The target is the bacterial toxin HicA: MHVVARIDKTVAAMRNAPQNISYNDLHSVCVHFFGEPRQSGTSHAVFKTPWPGDPRVNIQKSKGGKAKPYQVRQVLKAIDKLNEEQT

The starting binder is a nanobody, numbered sequentially along its chain: QVQLVQSGGGLVQAGGSLRLSCAASVRTFRIWIMGWYRQAPGKQRELVADITSNGNTDYADSGKGRFTISRDNAKNTVYLQMNRLKPEDTAVYYCHARLAGLPGNDAWGQGTQVTVSS

Here is the predicted structure of the unmutated complex.
Amino acid sequence: MHVVARIDKTVAAMRNAPQNISYNDLHSVCVHFFGEPRQSGTSHAVFKTPWPGDPRVNIQKSKGGKAKPYQVRQVLKAIDKLNEEQT
Amino acid sequence: QVQLVQSGGGLVQAGGSLRLSCAASVRTFRIWIMGWYRQAPGKQRELVADITSNGNTDYADSGKGRFTISRDNAKNTVYLQMNRLKPEDTAVYYCHARLAGLPGNDAWGQGTQVTVSS
């Protein structure tokens, strides 16, 4: 399995089809960008961000093992904010 | 500007070991996916290994079991430990850094020659 390459593919897919993102893939992306969650269970996780307030990084598993699309979009905003700070 | 400065490398006899190092001058090293590539004369540059912030790794088959990528996030440094070296490992080795979700922002180190004599 190409675990590292999957992070890149998942972020691209989040932009193109947020309704089709598995919870487990989104979780792995969040761990990469934000570290271990500060709260988590089998079907949800809450991550810290380096900024106060929004965008927050909270994810929940829904039907079929998918992540909720609005949370996928919120995580993308957080990723973009973090990456922009590098350039 | 991202800068990747490599060290290590050189000439070693077959069966020997080398450790390559690469220091990154970046603001938030942790979110960079780090990797090593190599290029032998007349061949295309190929991935050797890469590693995420939380230590997930991928290895090319050619070095699997002999090569280990690791990172020290406190030192902004990535390493490639190369054991049981073969003449076929002779190449220029390049440190590589990328950000997931921001294509076109790859950075490359200057390259270091590894030569394995029989």

All the structures and effects on binding described here come from a prediction model, not from laboratory tests.

## Round 1: T57L

Predicted binding after T57L was better than that of the starting nanobody. Position 57 lies in CDR2, and both threonine and leucine only grazed the target's V4. Nearby, the binder's T52 began to pack against target H32. The leucine may have helped indirectly by settling the loop, since its own contacts did not explain the gain. T57L became part of the parent sequence.

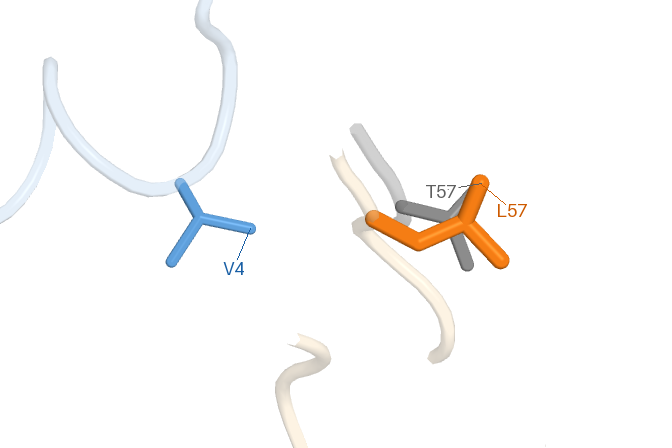
T57L beside target V4, with the old side chain in gray, the new one in orange and target residues in blue. These views use one predicted model apiece and draw its polar contacts as dashes; the description keeps to bonds found in a majority of the models.

## Round 2: L99S

The predicted effect of L99S on affinity was strongly detrimental. In CDR3, L99 had packed against N83 and Q86 on the target's C-terminal helix. Serine hydrogen-bonded to N83 but lost that packing, and the binder's neighboring A100 lost its backbone hydrogen bond to N83. Even beside these polar residues, a side chain long enough to lie against the helix seemed to matter more than a small hydroxyl group.

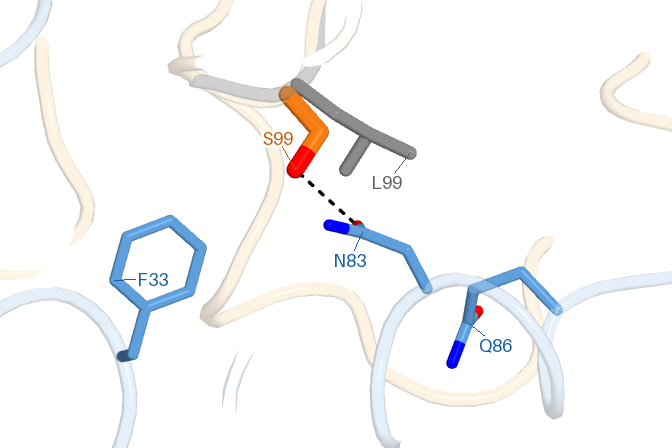
L99S with target F33, N83 and Q86.

## Round 3: D58N/G101V

If I had to sum up the prediction for D58N/G101V, it would be "much worse". D58 in CDR2 had packed on the target's H2 and V4 and hydrogen-bonded to the backbone of V3 and V4, whereas asparagine made no lasting contact. In CDR3, valine traded the backbone hydrogen bond between G101 and target R15 for one to D8, and packed on V11. The loosened hold on the target's N-terminus and the shift in CDR3 were both plausible causes.

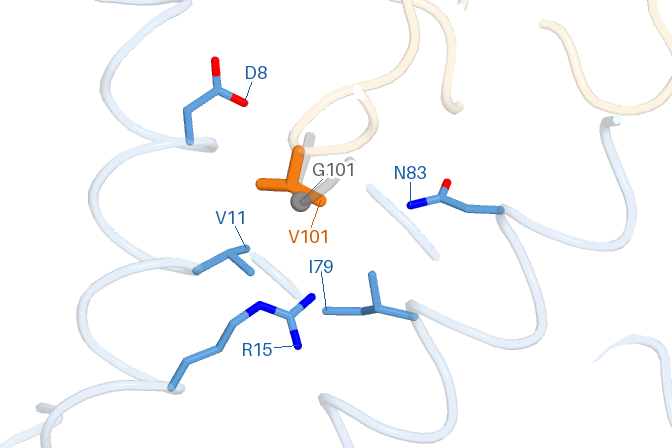
G101V with target D8, V11, R15, I79 and N83.

## Round 4: N54K/R98K

The N54K/R98K variant showed far poorer predicted binding. In CDR2, N54 had only brushed target V31, while lysine packed there and formed a salt bridge with E36. In CDR3, K98 kept the arginine's salt bridge to target D8 and added packing on V4. However, the binder's D50 and T52 came away from V4, and its N56 from target V3. The extra charge pair apparently did not make up for this rearrangement, though either lysine could have caused it.

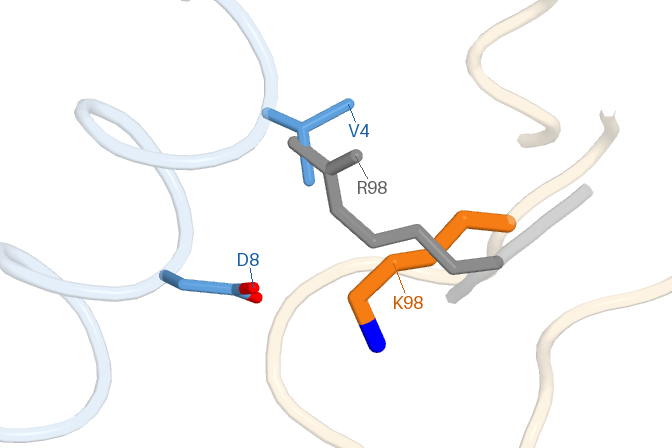
R98K with target V4 and D8.

## Round 5: D50Y

The way I see it, D50Y was a large loss for predicted binding. Aspartate and tyrosine at this CDR2 position both packed on target V4, but the surroundings changed. The binder's T52 lost its packing on target V4 and H32, and its I31 lost a backbone hydrogen bond to H32, which bonded to binder S53 instead. An aromatic ring can suit a valine, but here it probably took up too much room and displaced its neighbors.

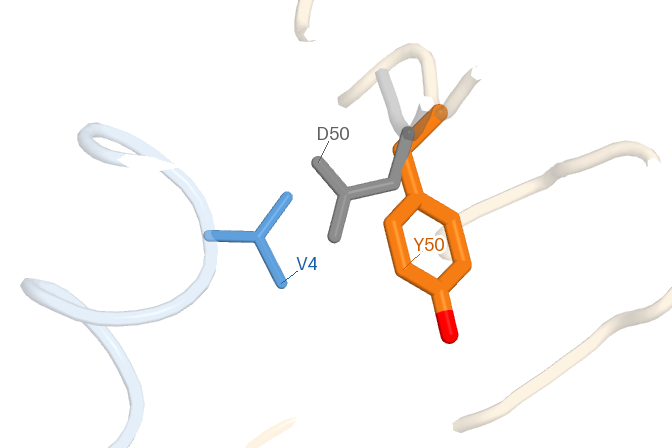
D50Y beside target V4.

## Round 6: L102V

Per the model, L102V probably lowered affinity for the target. Both side chains packed on target N83 from CDR3, so the contacts offered no clear explanation. Valine is shorter and branches closer to the backbone, which may have suited the loop less well. The parent sequence still carried only T57L.

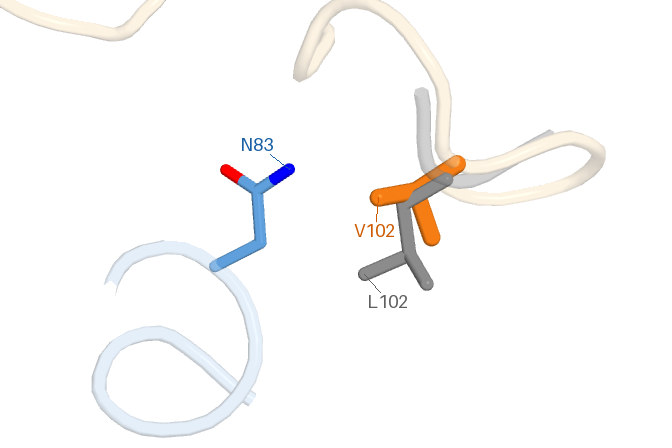
L102V beside target N83.

## Round 7: T28N/D58E

Computed binding after T28N/D58E was worse than that of the parent sequence. In CDR1, N28 kept the backbone hydrogen bond to target Q86 but lost the one from the threonine side chain, while the binder's W32 gained a bond to Q86. E58 still packed on target H2 and V4 but no longer bonded to the backbone of V3 and V4. Glutamate's extra carbon may have put the carboxylate out of position, although the two mutations could not be separated.

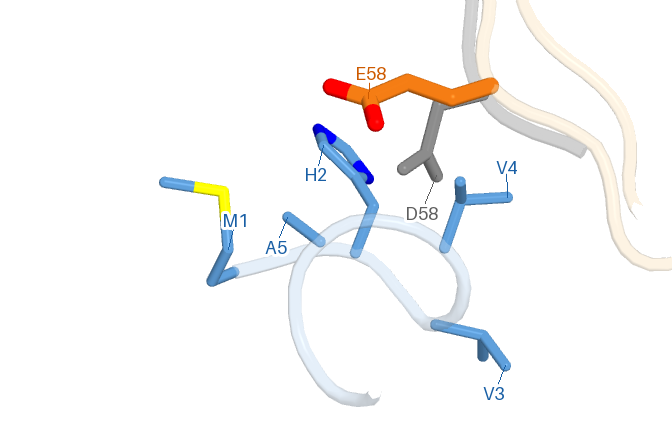
D58E with target M1, H2, V3, V4 and A5.

## Round 8: L99R/G101M

No real effect on affinity was expected from L99R/G101M. R99 kept the packing on target Q86 and hydrogen-bonded to the backbone of N83. M101 moved its backbone hydrogen bond from target R15 to D8 and lay against D8, V11 and A12. Between them, the binder's A100 lost its contacts with target F33 and N83. The gains and losses in CDR3 may have roughly cancelled, and the parent sequence was kept.

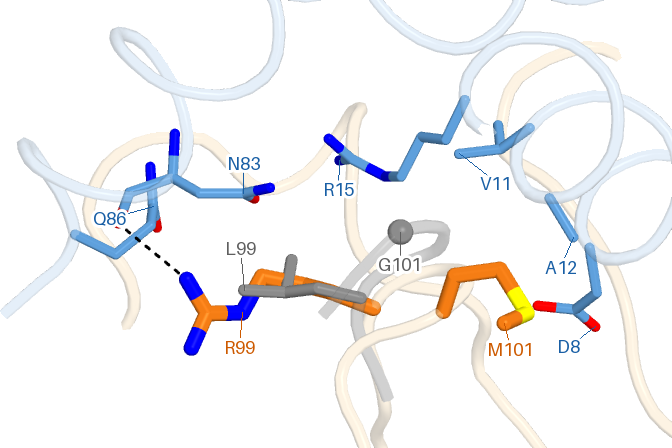
L99R/G101M with target D8, V11, A12, R15, N83 and Q86.

## Round 9: T28Q/R30K

In short, the prediction for T28Q/R30K was "far worse". Q28 reproduced the threonine's hydrogen bonds to target Q86. R30, also in CDR1, had bonded to the backbone of target F33 and packed on F34, but lysine found no stable contact. The binder's I33 and T52 also lost their packing on target H32. That made R30K the likelier cause: lysine keeps the charge but lacks arginine's broad, flat group of hydrogen-bond donors.

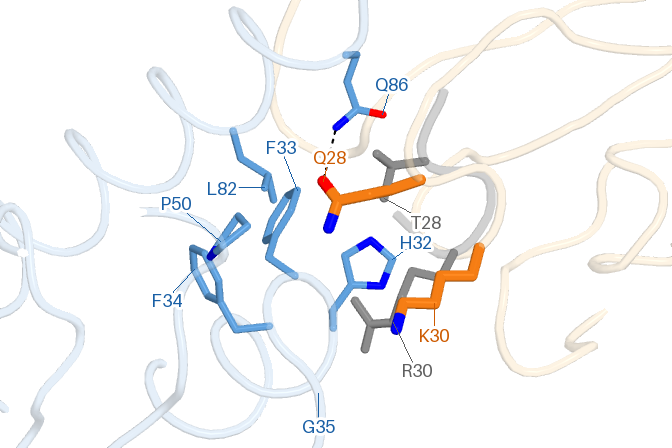
T28Q/R30K with target residues including H32, F33, F34, L82 and Q86.

## Round 10: R30S/R98L

The R30S/R98L variant showed much poorer binding in the prediction. The model could not place it on the target with confidence, so there were no new contacts to interpret. Serine is probably too short to reach the target's F33 backbone as R30 had, and leucine cannot form the salt bridge that R98 had made with target D8. Either loss could have been responsible.

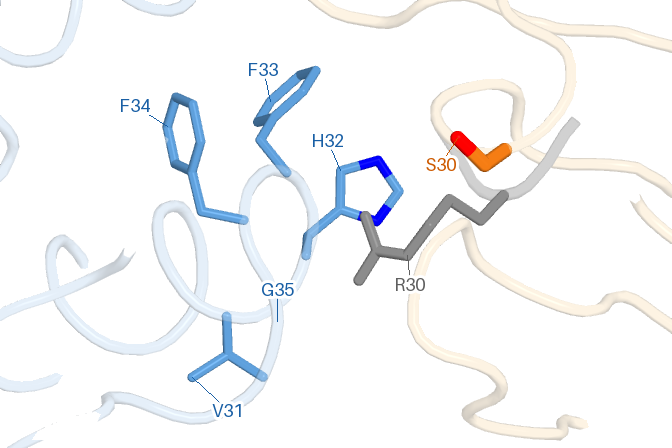
R30S with target V31, H32, F33, F34 and G35.

## Round 11: N56F/D58N

As I read the prediction, N56F/D58N was a major loss for binding. F56 in CDR2 packed on target V3, as the asparagine had. N58 packed on and hydrogen-bonded to target H2, but gave up the aspartate's contacts with V3 and V4. The binder's D50 also left target V4, and its I31 and T52 lost contacts with H32. Both variants containing D58N had now fared badly, which cast suspicion on it, though it was never tested alone.

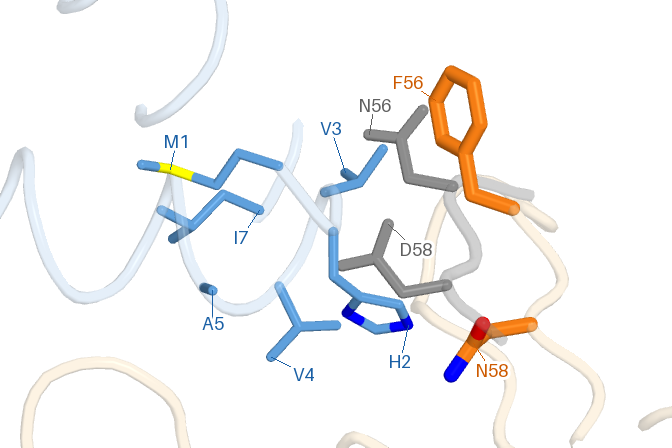
N56F/D58N with target M1, H2, V3, V4, A5 and I7.

## Round 12: T28N/N105F

According to the model, T28N/N105F probably boosted affinity for the target. N105 in CDR3 had made no consistent contact, whereas phenylalanine packed on T87, the target's last residue. N28 lost the threonine's hydrogen bonds and only skimmed target L82 and Q86, while the binder's W32 gained a bond to Q86. Binder L102 let go of target N83. The new aromatic packing was an appealing explanation, but neither mutation was isolated. Both joined T57L in the parent sequence.

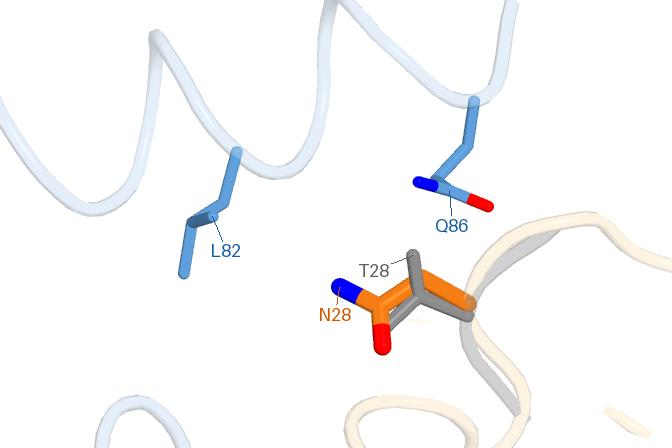
T28N with target L82 and Q86.

## Round 13: D50K/G101Y

Predicted binding after D50K/G101Y was far worse than that of the parent sequence, and no reliable bound arrangement emerged. Lysine reversed the charge and added length where D50 had packed on target V4, a spot that had already seemed cramped for tyrosine. Y101 put a large ring where the glycine backbone had bonded to target R15. Crowding at either site was possible.

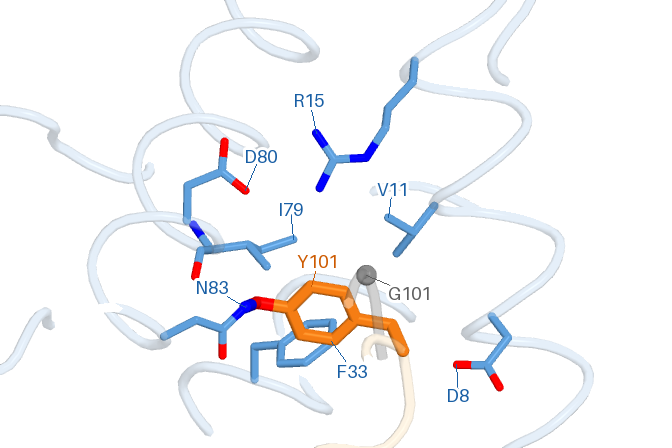
G101Y with target residues including D8, V11, R15, F33 and N83.

## Round 14: R30T/F105L

The expected effect of R30T/F105L on affinity was severely detrimental. R30 had bonded to the backbone of target H32 and F33 and packed on F34, while threonine hardly reached H32. L105 lost the phenylalanine's packing on target T87. Farther off, the binder's D58 lost its hydrogen bonds to the backbone of target V3, V4 and A5. Both replacements were smaller, and each may have fallen short of its partner.

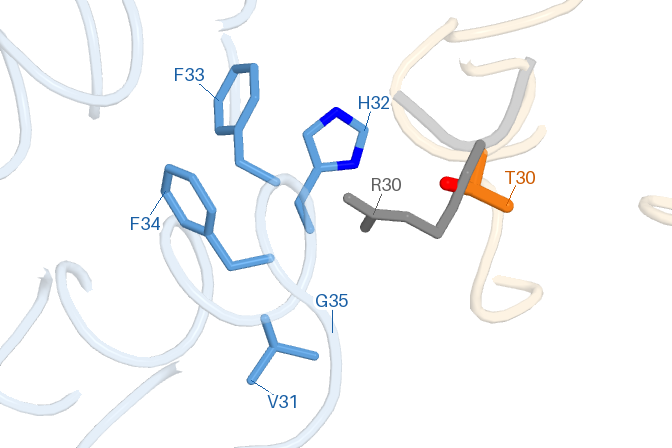
R30T with target V31, H32, F33, F34 and G35.

## Round 15: N56L/D58F

My one-word summary of the prediction for N56L/D58F would be "better". L56 packed on target I7, where the asparagine had rested on V3. F58 gave up the aspartate's backbone hydrogen bonds and its packing on target V3 and V4, keeping only H2. The binder's framework residue L47 also packed on H2, and its A100 gained contact with target D8.

Those hydrogen bonds were therefore dispensable in this combination. Leucine against isoleucine and an aromatic ring against histidine may together have offered a good nonpolar alternative. Both mutations entered the parent sequence.

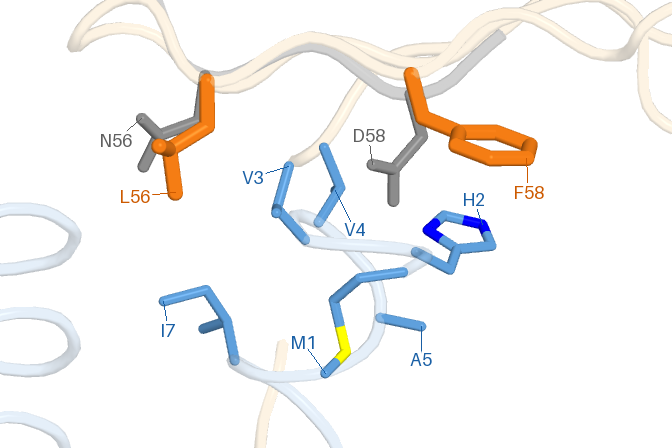
N56L/D58F with target M1, H2, V3, V4, A5 and I7.

## Round 16: W32Y/L57P

The W32Y/L57P variant showed far weaker modelled binding. In CDR1, Y32 preserved the tryptophan's hydrogen bond and packing with target Q86. P57 lost the leucine's light touch on target V3 and V4, and the binder's L47, T52 and N54 lost their packing on target H2, H32 and V31, respectively. Proline restricts the backbone and removes its amide hydrogen, so I suspect it distorted CDR2, though W32Y may have contributed.

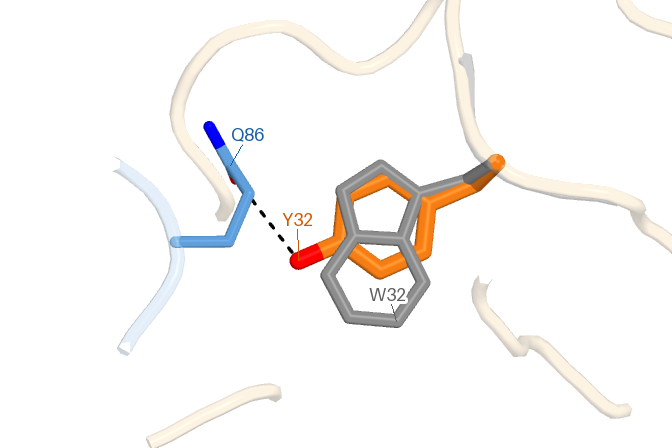
W32Y beside target Q86.

## The final design

The best design came from round 15 and carried T28N/N56L/T57L/D58F/N105F. Its predicted binding was far better than that of the starting nanobody, and its interface was modelled with confidence.

Final sequence: QVQLVQSGGGLVQAGGSLRLSCAASVRNFRIWIMGWYRQAPGKQRELVADITSNGLLFYADSGKGRFTISRDNAKNTVYLQMNRLKPEDTAVYYCHARLAGLPGFDAWGQGTQVTVSS

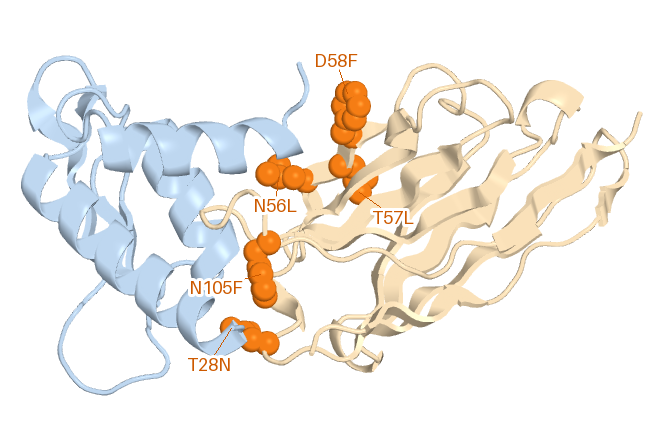
The whole final complex, with the target in pale blue, the binder in pale orange and the side chains that differ from the start as orange spheres.

## What HicA wants from a binder

At the target's N-terminal end, the predictions favored nonpolar packing: binder L47 and F58 on H2, and L56 on I7. They also favored leucine at binder position 57 and compact side chains around target V4, supplied by binder I33, D50 and T52. Target D8 was paired with a positive charge, the binder's R98.

Target H32 and F33 were held by binder I31 and its neighbors, through packing and a backbone hydrogen bond. At the C-terminal end, the favored design set binder W32 against Q86, L99 against N83 and Q86, and F105 against T87. The backbones of binder A100 and G101 bonded to target N83 and R15.

The predictions argued against bulk at binder position 50 and against shortening L99 or L102. With less certainty, because the mutations came in pairs, they disfavored proline at 57, asparagine or glutamate at 58, valine or tyrosine at 101, and replacing R98. Every variant lacking R30 also fared badly, although that arginine was not among the final design's steady contacts. Overall, the model favored adding hydrophobic packing at the edges of the interface while leaving its center undisturbed.